# Mutating a minibinder against arsenate reductase ArsC

This site on ArsC, an arsenate reductase from Gammaproteobacteria, poses a problem of mixed chemistry: nonpolar side chains lie among charged residues and loops with exposed backbone. A binder must cover the greasy parts without stranding the polar ones.

Target sequence: MMTKKILFLCTGNSCRSQMAHGWANALKLPEFEFYSAGIERHGINPHAVKVMLEAGVDISDHQSQLLSEFDNIEFDLIFSVCDKASKTCPNNIGSAKMICHQFDDPPALALNITDPERQLDCYRAVRDQIQQWISQLPRQLAGI

Starting binder, 84 residues: GLRVNLSDEAIKEFVEVLKEKYGFSDSETVSEFVIYRLSKMGRNVTLDEAVEVFTDAVVGIFPEFYTYEEAFEEIKEELLKFLQ

Predicted structure:
């Protein structure tokens, strides 16, 4: 059985696309393989790892990866989940359709907050928005 | 290359050095992340492998302020000083 390959793309693959990747894997959909990547290497945001684990999804072993590392994969669908890519990237990449669904940037939301718990709340808010979006994903993928 | 085996206490101390240098607020979350990653790698890692784990955390928190390569080299210099 050929699986469909779905990519979550953002600038750095450190936070939002990693959250989306983790939530999508948690759906346990065997007909799909989920990936995430960035245009730049930004590392993995420890706050993103922490808040996903609080919600029962372990992304502790995920790595920030460049899109160019996946040259050997033909994606069936690409979701761009960051604001910068959403505004400038409505076109296909290769043969894959790109759909833009932007989320706020947790590092930017937390930038001027010094209390660690209040910083984490910024990440929790985006984590939950992404979860709600991903919960609708099976319907969106049904026509693929 | 040079190998290192950082104890949990050494990791926490060095994360405080990085907190002072880079200005992140939550050293506990960063320390937990690094301890997990280095434990998964078997603890006895090359210097560059250790630096990469710390660099992932710093750039992940501050992606708009540092390139990965810049942070890596700065953190490597700091870790070498810390180990002396």

Every structure and effect below is a computational prediction, with nothing measured in a laboratory. Mutations are always in the binder, and each mutant is compared with its parent, the best design so far.

## Pro63→Leu

Problem: What does Pro63→Leu do in helix 3?

Solution: It is predicted to diminish binding greatly. Leucine still touches target His42, but binder Asp56 loses its salt bridge to target Arg41, and other contacts rearrange. The larger side chain may shift how the binder sits.

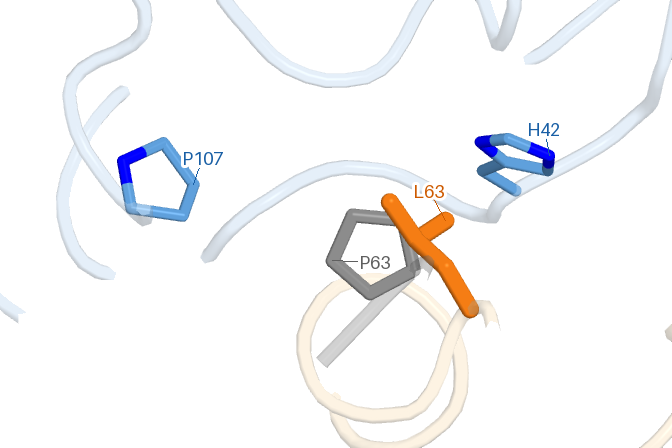
Pro63→Leu near target His42 and Pro107, with the old side chain gray, the new one orange and target residues blue. Dashes in these pictures mark polar contacts in a single prediction; the text counts only contacts that most of the models share.

## Phe33→Leu

Problem: How does Phe33→Leu fare in helix 2?

Solution: A large drop in binding is predicted. Phenylalanine covers target Ile44, Pro46 and Val49, whereas leucine misses Ile44. This nonpolar patch seems to need the ring's breadth.

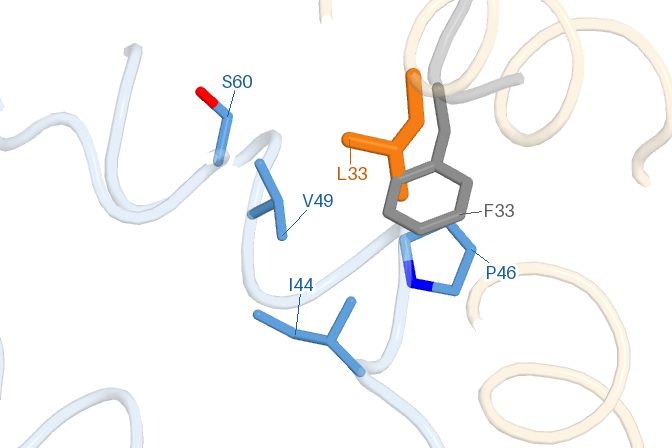
Phe33→Leu near target Ile44, Pro46 and Val49.

## Tyr68→Trp

Problem: What follows from Tyr68→Trp in helix 4?

Solution: This mutation is predicted to boost binding, and the mutant becomes the parent. Tyrosine's hydrogen bond to target Arg41 goes, but tryptophan still lies against that residue. Its larger, electron-rich ring probably suits arginine's flat, positive end.

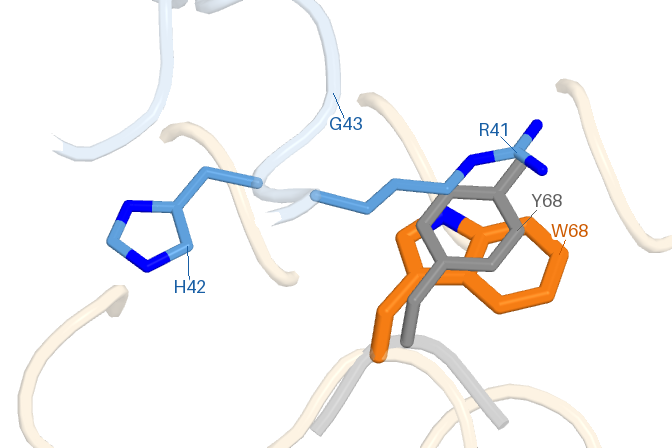
Tyr68→Trp near target Arg41, His42 and Gly43.

## Asp56→Glu + Pro63→Val

Problem: How does helix 3 respond to Asp56→Glu + Pro63→Val?

Solution: The pair is predicted to diminish binding sharply. Glutamate keeps aspartate's charge but loses the salt bridge to target Arg41, resting against Gly43 and Ile44. Valine still meets target His42. Either mutation could be responsible.

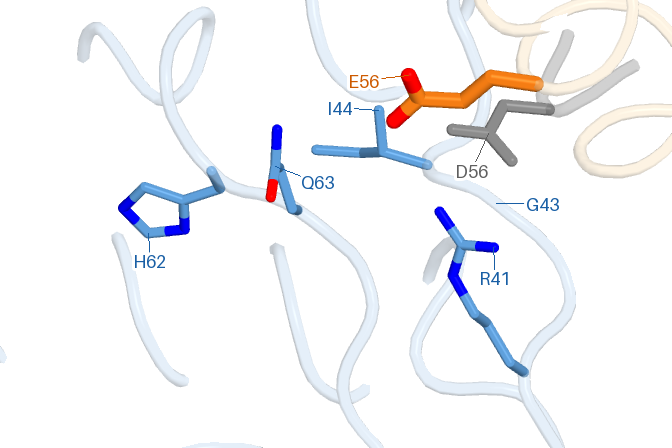
Asp56→Glu near target Arg41, Gly43 and Ile44.

## Ser25→Val + Ala71→Val

Problem: What comes of Ser25→Val + Ala71→Val, in a loop and helix 4 respectively?

Solution: Together they are predicted to boost binding, and both are carried forward. Serine's hydrogen bond to the backbone of target Thr114 gives way to valine packing against Thr114, Pro116 and Gln119. Position 71 makes no lasting target contact, so the wider nonpolar coverage is the likelier cause, though it is not tested alone.

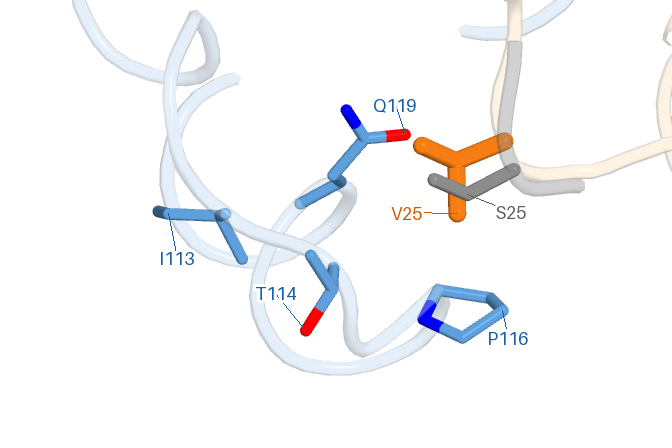
Ser25→Val near target Thr114, Pro116 and Gln119.

## Glu32→Ala + Arg37→Lys

Problem: What is the effect of Glu32→Ala + Arg37→Lys in helix 2?

Solution: Predicted binding falls steeply. Alanine gives up glutamate's salt bridge to target Lys50. Lysine, like arginine, hydrogen-bonds to the backbone of target Ser60 and His62, although its single amine may do so less well. The two effects cannot be separated.

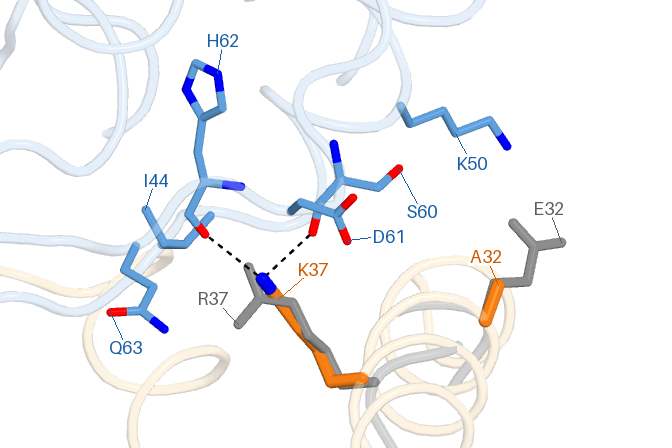
Glu32→Ala + Arg37→Lys near target Lys50, Ser60 and His62.

## Arg37→Met

Problem: And Arg37→Met, on its own?

Solution: This is predicted to diminish binding greatly. Methionine touches target Ser60 but cannot donate arginine's hydrogen bonds, probably leaving backbone carbonyls unsatisfied. Neighbouring binder Tyr36 also loses its hold on target Asp61.

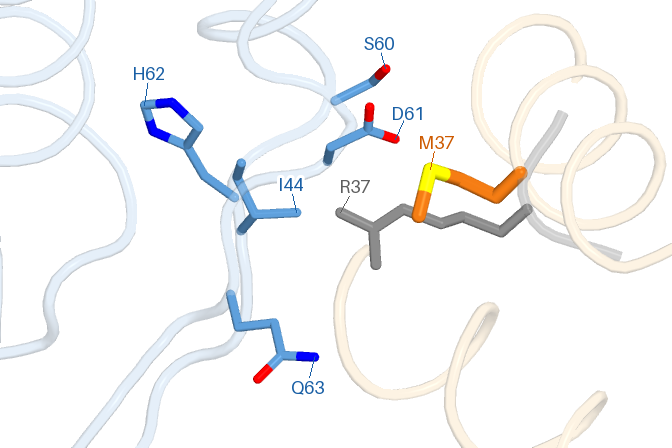
Arg37→Met near target Ser60, Asp61 and His62.

## Glu32→Tyr + Asp56→Met

Problem: What happens with Glu32→Tyr + Asp56→Met, in helices 2 and 3?

Solution: The combination is predicted to diminish binding. Tyrosine drops the salt bridge to target Lys50 and finds no steady partner. Methionine keeps the backbone hydrogen bond to target Ile44 and adds packing there, which apparently does not make up for the pair's costs.

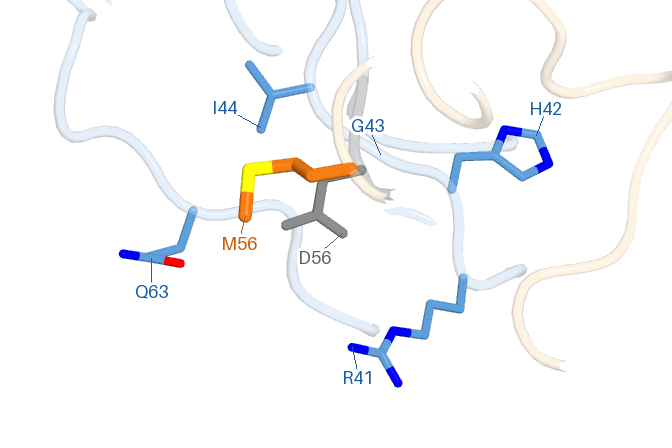
Asp56→Met near target Arg41, Gly43 and Ile44.

## Glu32→Asp + Pro63→Gly

Problem: How does Glu32→Asp + Pro63→Gly, in the same two helices, compare with the parent?

Solution: It is predicted to boost binding, making this mutant the new parent. Aspartate loses the salt bridge to target Lys50, so that bridge is dispensable here. Glycine only grazes target His42, while binder Gly60 gains a backbone hydrogen bond to target Ser14. Removing the proline ring may let helix 3 settle better, but neither mutation is isolated.

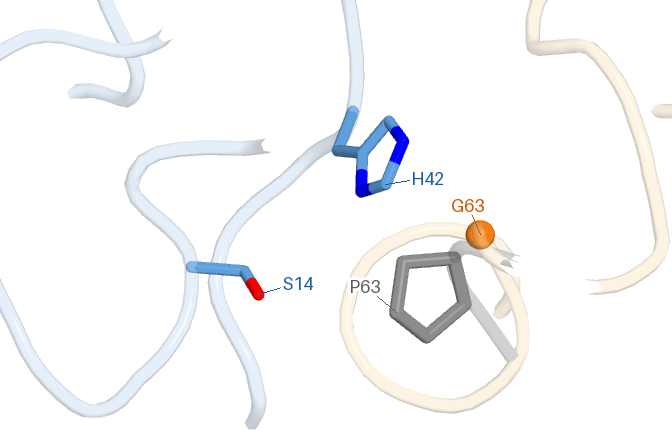
Pro63→Gly near target Ser14 and His42.

## Ala57→Val + Val59→Asn

Problem: What does Ala57→Val + Val59→Asn do in helix 3?

Solution: The predicted effect is to diminish binding. Position 57 still meets target Pro46, and asparagine keeps the contact with target His42 while adding a hydrogen bond to its backbone. The contacts do not explain the decline.

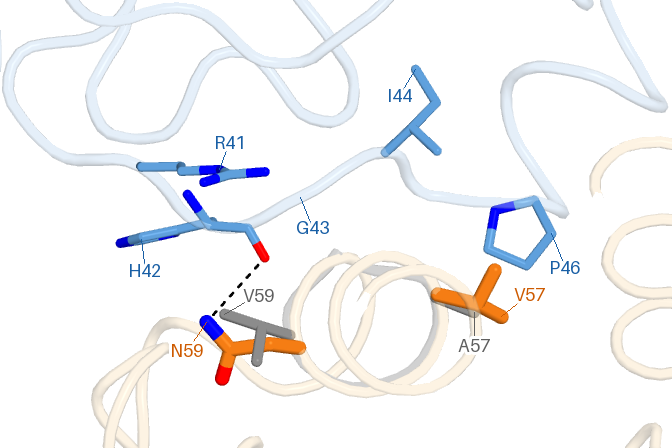
Ala57→Val + Val59→Asn near target His42 and Pro46.

## Val30→Leu + Phe33→Val

Problem: How does helix 2 take Val30→Leu + Phe33→Val?

Solution: Binding is predicted to diminish drastically, and the mutant cannot be placed reliably on the target. In the parent, Val30 only brushes target Pro46, while Phe33 spans the nonpolar patch. Losing the ring is a plausible cause, though leucine may contribute.

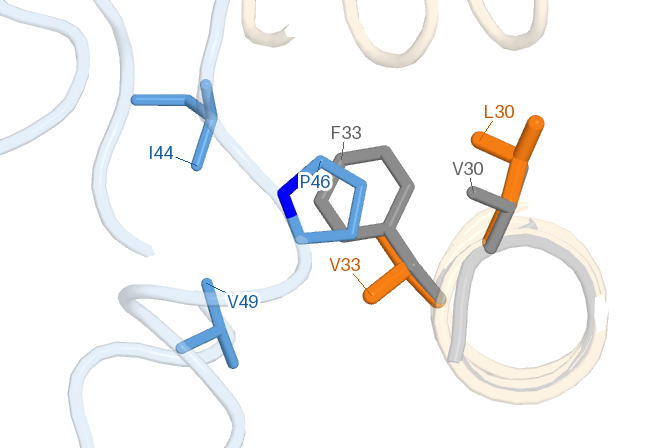
Val30→Leu + Phe33→Val, laid onto the parent's pose, near target Ile44, Pro46 and Val49.

## Arg37→Tyr

Problem: What results from Arg37→Tyr in helix 2?

Solution: The mutation is predicted to diminish binding severely. Tyrosine hydrogen-bonds to the backbone of target Ser60 but not His62, and binder Tyr36 loses target Asp61. A rigid ring with one hydroxyl seems a poor substitute for arginine's flexible reach and multiple donors.

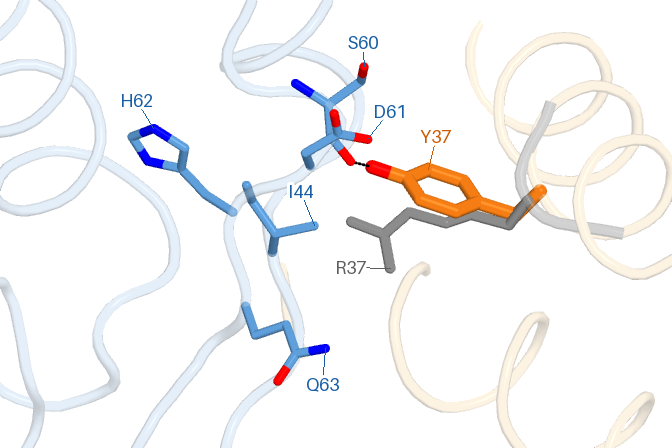
Arg37→Tyr near target Ser60, Asp61 and His62.

## Thr29→Met

Problem: What about Thr29→Met, also in helix 2?

Solution: Modelled binding drops sharply, with no dependable pose for the complex. Threonine nestles against target Pro46, His47 and Lys50, where the longer methionine may not fit.

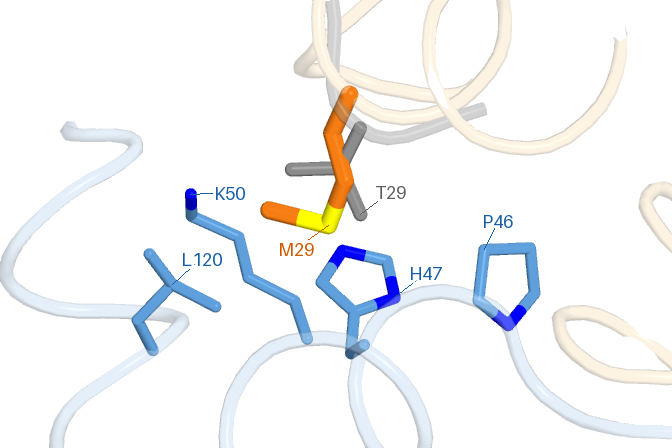
Thr29→Met near target Pro46, His47 and Lys50.

## Tyr36→Arg + Phe62→Leu

Problem: How does Tyr36→Arg + Phe62→Leu fare, across helices 2 and 3?

Solution: These mutations are predicted to diminish binding greatly. Arginine forms a salt bridge with target Asp58 but abandons tyrosine's packing and hydrogen bond at target Asp61. Binder Lys40 also switches from Asp61 to Asp58. Position 62 has no stable target contact, though it could affect the binder's fold.

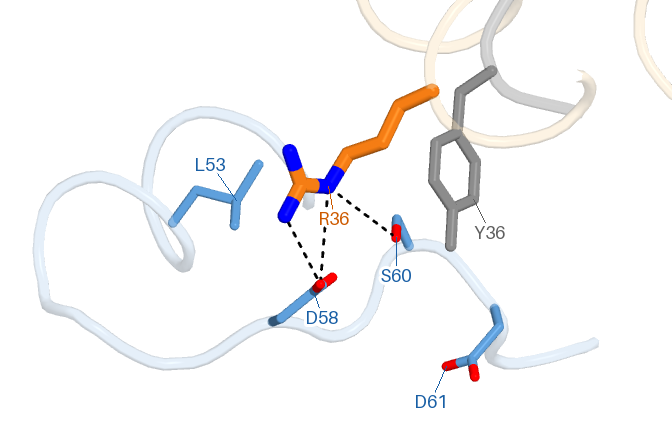
Tyr36→Arg near target Leu53, Asp58, Ser60 and Asp61.

## Asp56→Ser + Gly60→Ile

Problem: What follows from Asp56→Ser + Gly60→Ile in helix 3?

Solution: A large loss of binding is predicted, and the binder's placement becomes uncertain. In the parent, both positions hydrogen-bond through their backbones: Asp56 to target Ile44, Gly60 to target Ser14 and Asn45. Isoleucine's bulk may block this close approach, but serine could share the blame.

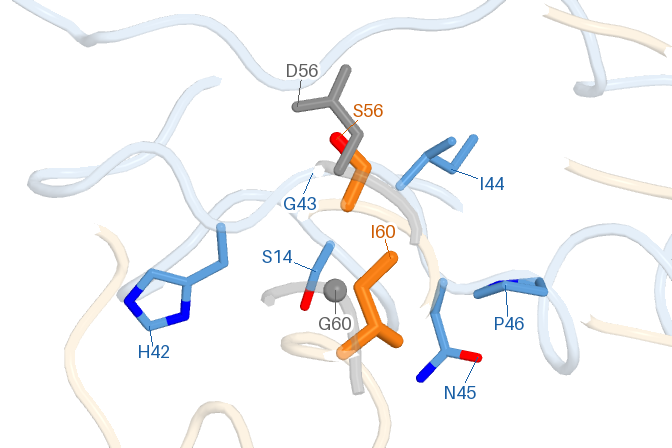
Asp56→Ser + Gly60→Ile near target Ser14, Ile44 and Asn45.

## Phe33→Ile

Problem: What does Phe33→Ile do in helix 2?

Solution: It is predicted to diminish binding. Like leucine, isoleucine reaches target Pro46 and Val49 but misses Ile44, and binder Asp56 loses its backbone hydrogen bond to Ile44. Hydrophobicity without the ring's reach appears insufficient.

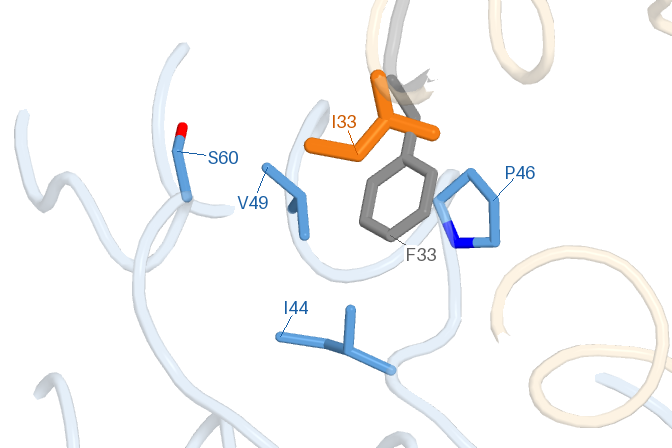
Phe33→Ile near target Ile44, Pro46 and Val49.

## Ile61→Phe + Glu69→Arg

Problem: What comes of Ile61→Phe + Glu69→Arg, in helices 3 and 4?

Solution: The pair is predicted to diminish binding steeply. Phenylalanine keeps isoleucine's contacts with target Pro46 and His47, but binder Ala57 loses Pro46 and binder Asp56 loses its backbone bond to target Ile44. Arginine lacks glutamate's faint contact with target Arg41. The ring may displace helix 3, or the two arginines may repel.

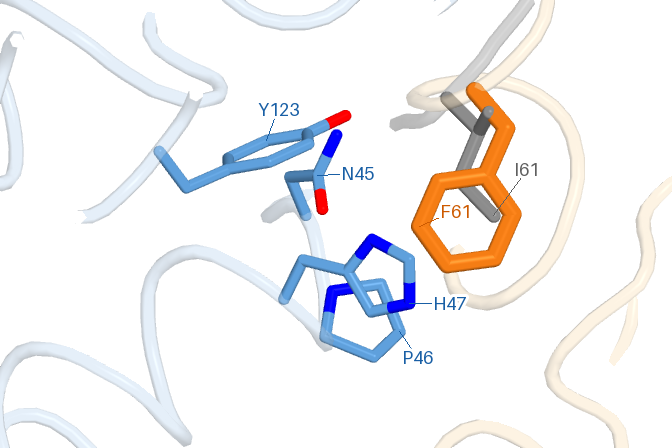
Ile61→Phe near target Asn45, Pro46 and His47.

## What this target wants

The best design carries Ser25→Val + Glu32→Asp + Pro63→Gly + Tyr68→Trp + Ala71→Val. It is predicted to bind far better than the starting binder, through a confidently modelled interface.

Final sequence: GLRVNLSDEAIKEFVEVLKEKYGFVDSETVSDFVIYRLSKMGRNVTLDEAVEVFTDAVVGIFGEFYTWEEVFEEIKEELLKFLQ

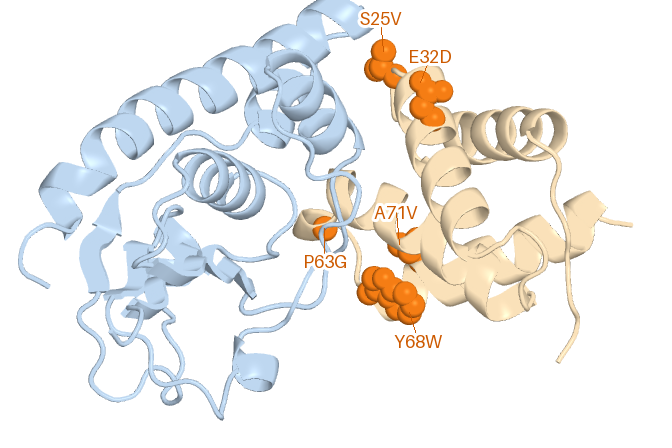
The final complex, with the target pale blue, the binder pale orange and side chains that differ from the start as orange spheres.

The predictions favor nonpolar coverage around target Pro46, with a broad aromatic ring at binder position 33, compact threonine at 29, and Ala57 and Ile61 alongside. At the edges they favor tryptophan at 68 against target Arg41 and, less certainly, valine at 25 against target Pro116.

Among polar contacts, they favor binder Arg37 donating hydrogen bonds to the backbone of target Ser60 and His62, with binder Tyr36 and Lys40 holding target Asp61. Helix 3 appears to need a close backbone approach, with Asp56 retained and glycine at 60 and 63, although this evidence comes mostly from paired mutations.

The predictions argue against shrinking binder Phe33, replacing Arg37, or adding bulk at 29, 60 or 63. They also caution against judging a mutation by polar contacts alone: some mutants gain hydrogen bonds or salt bridges and fare worse, while others give them up and improve.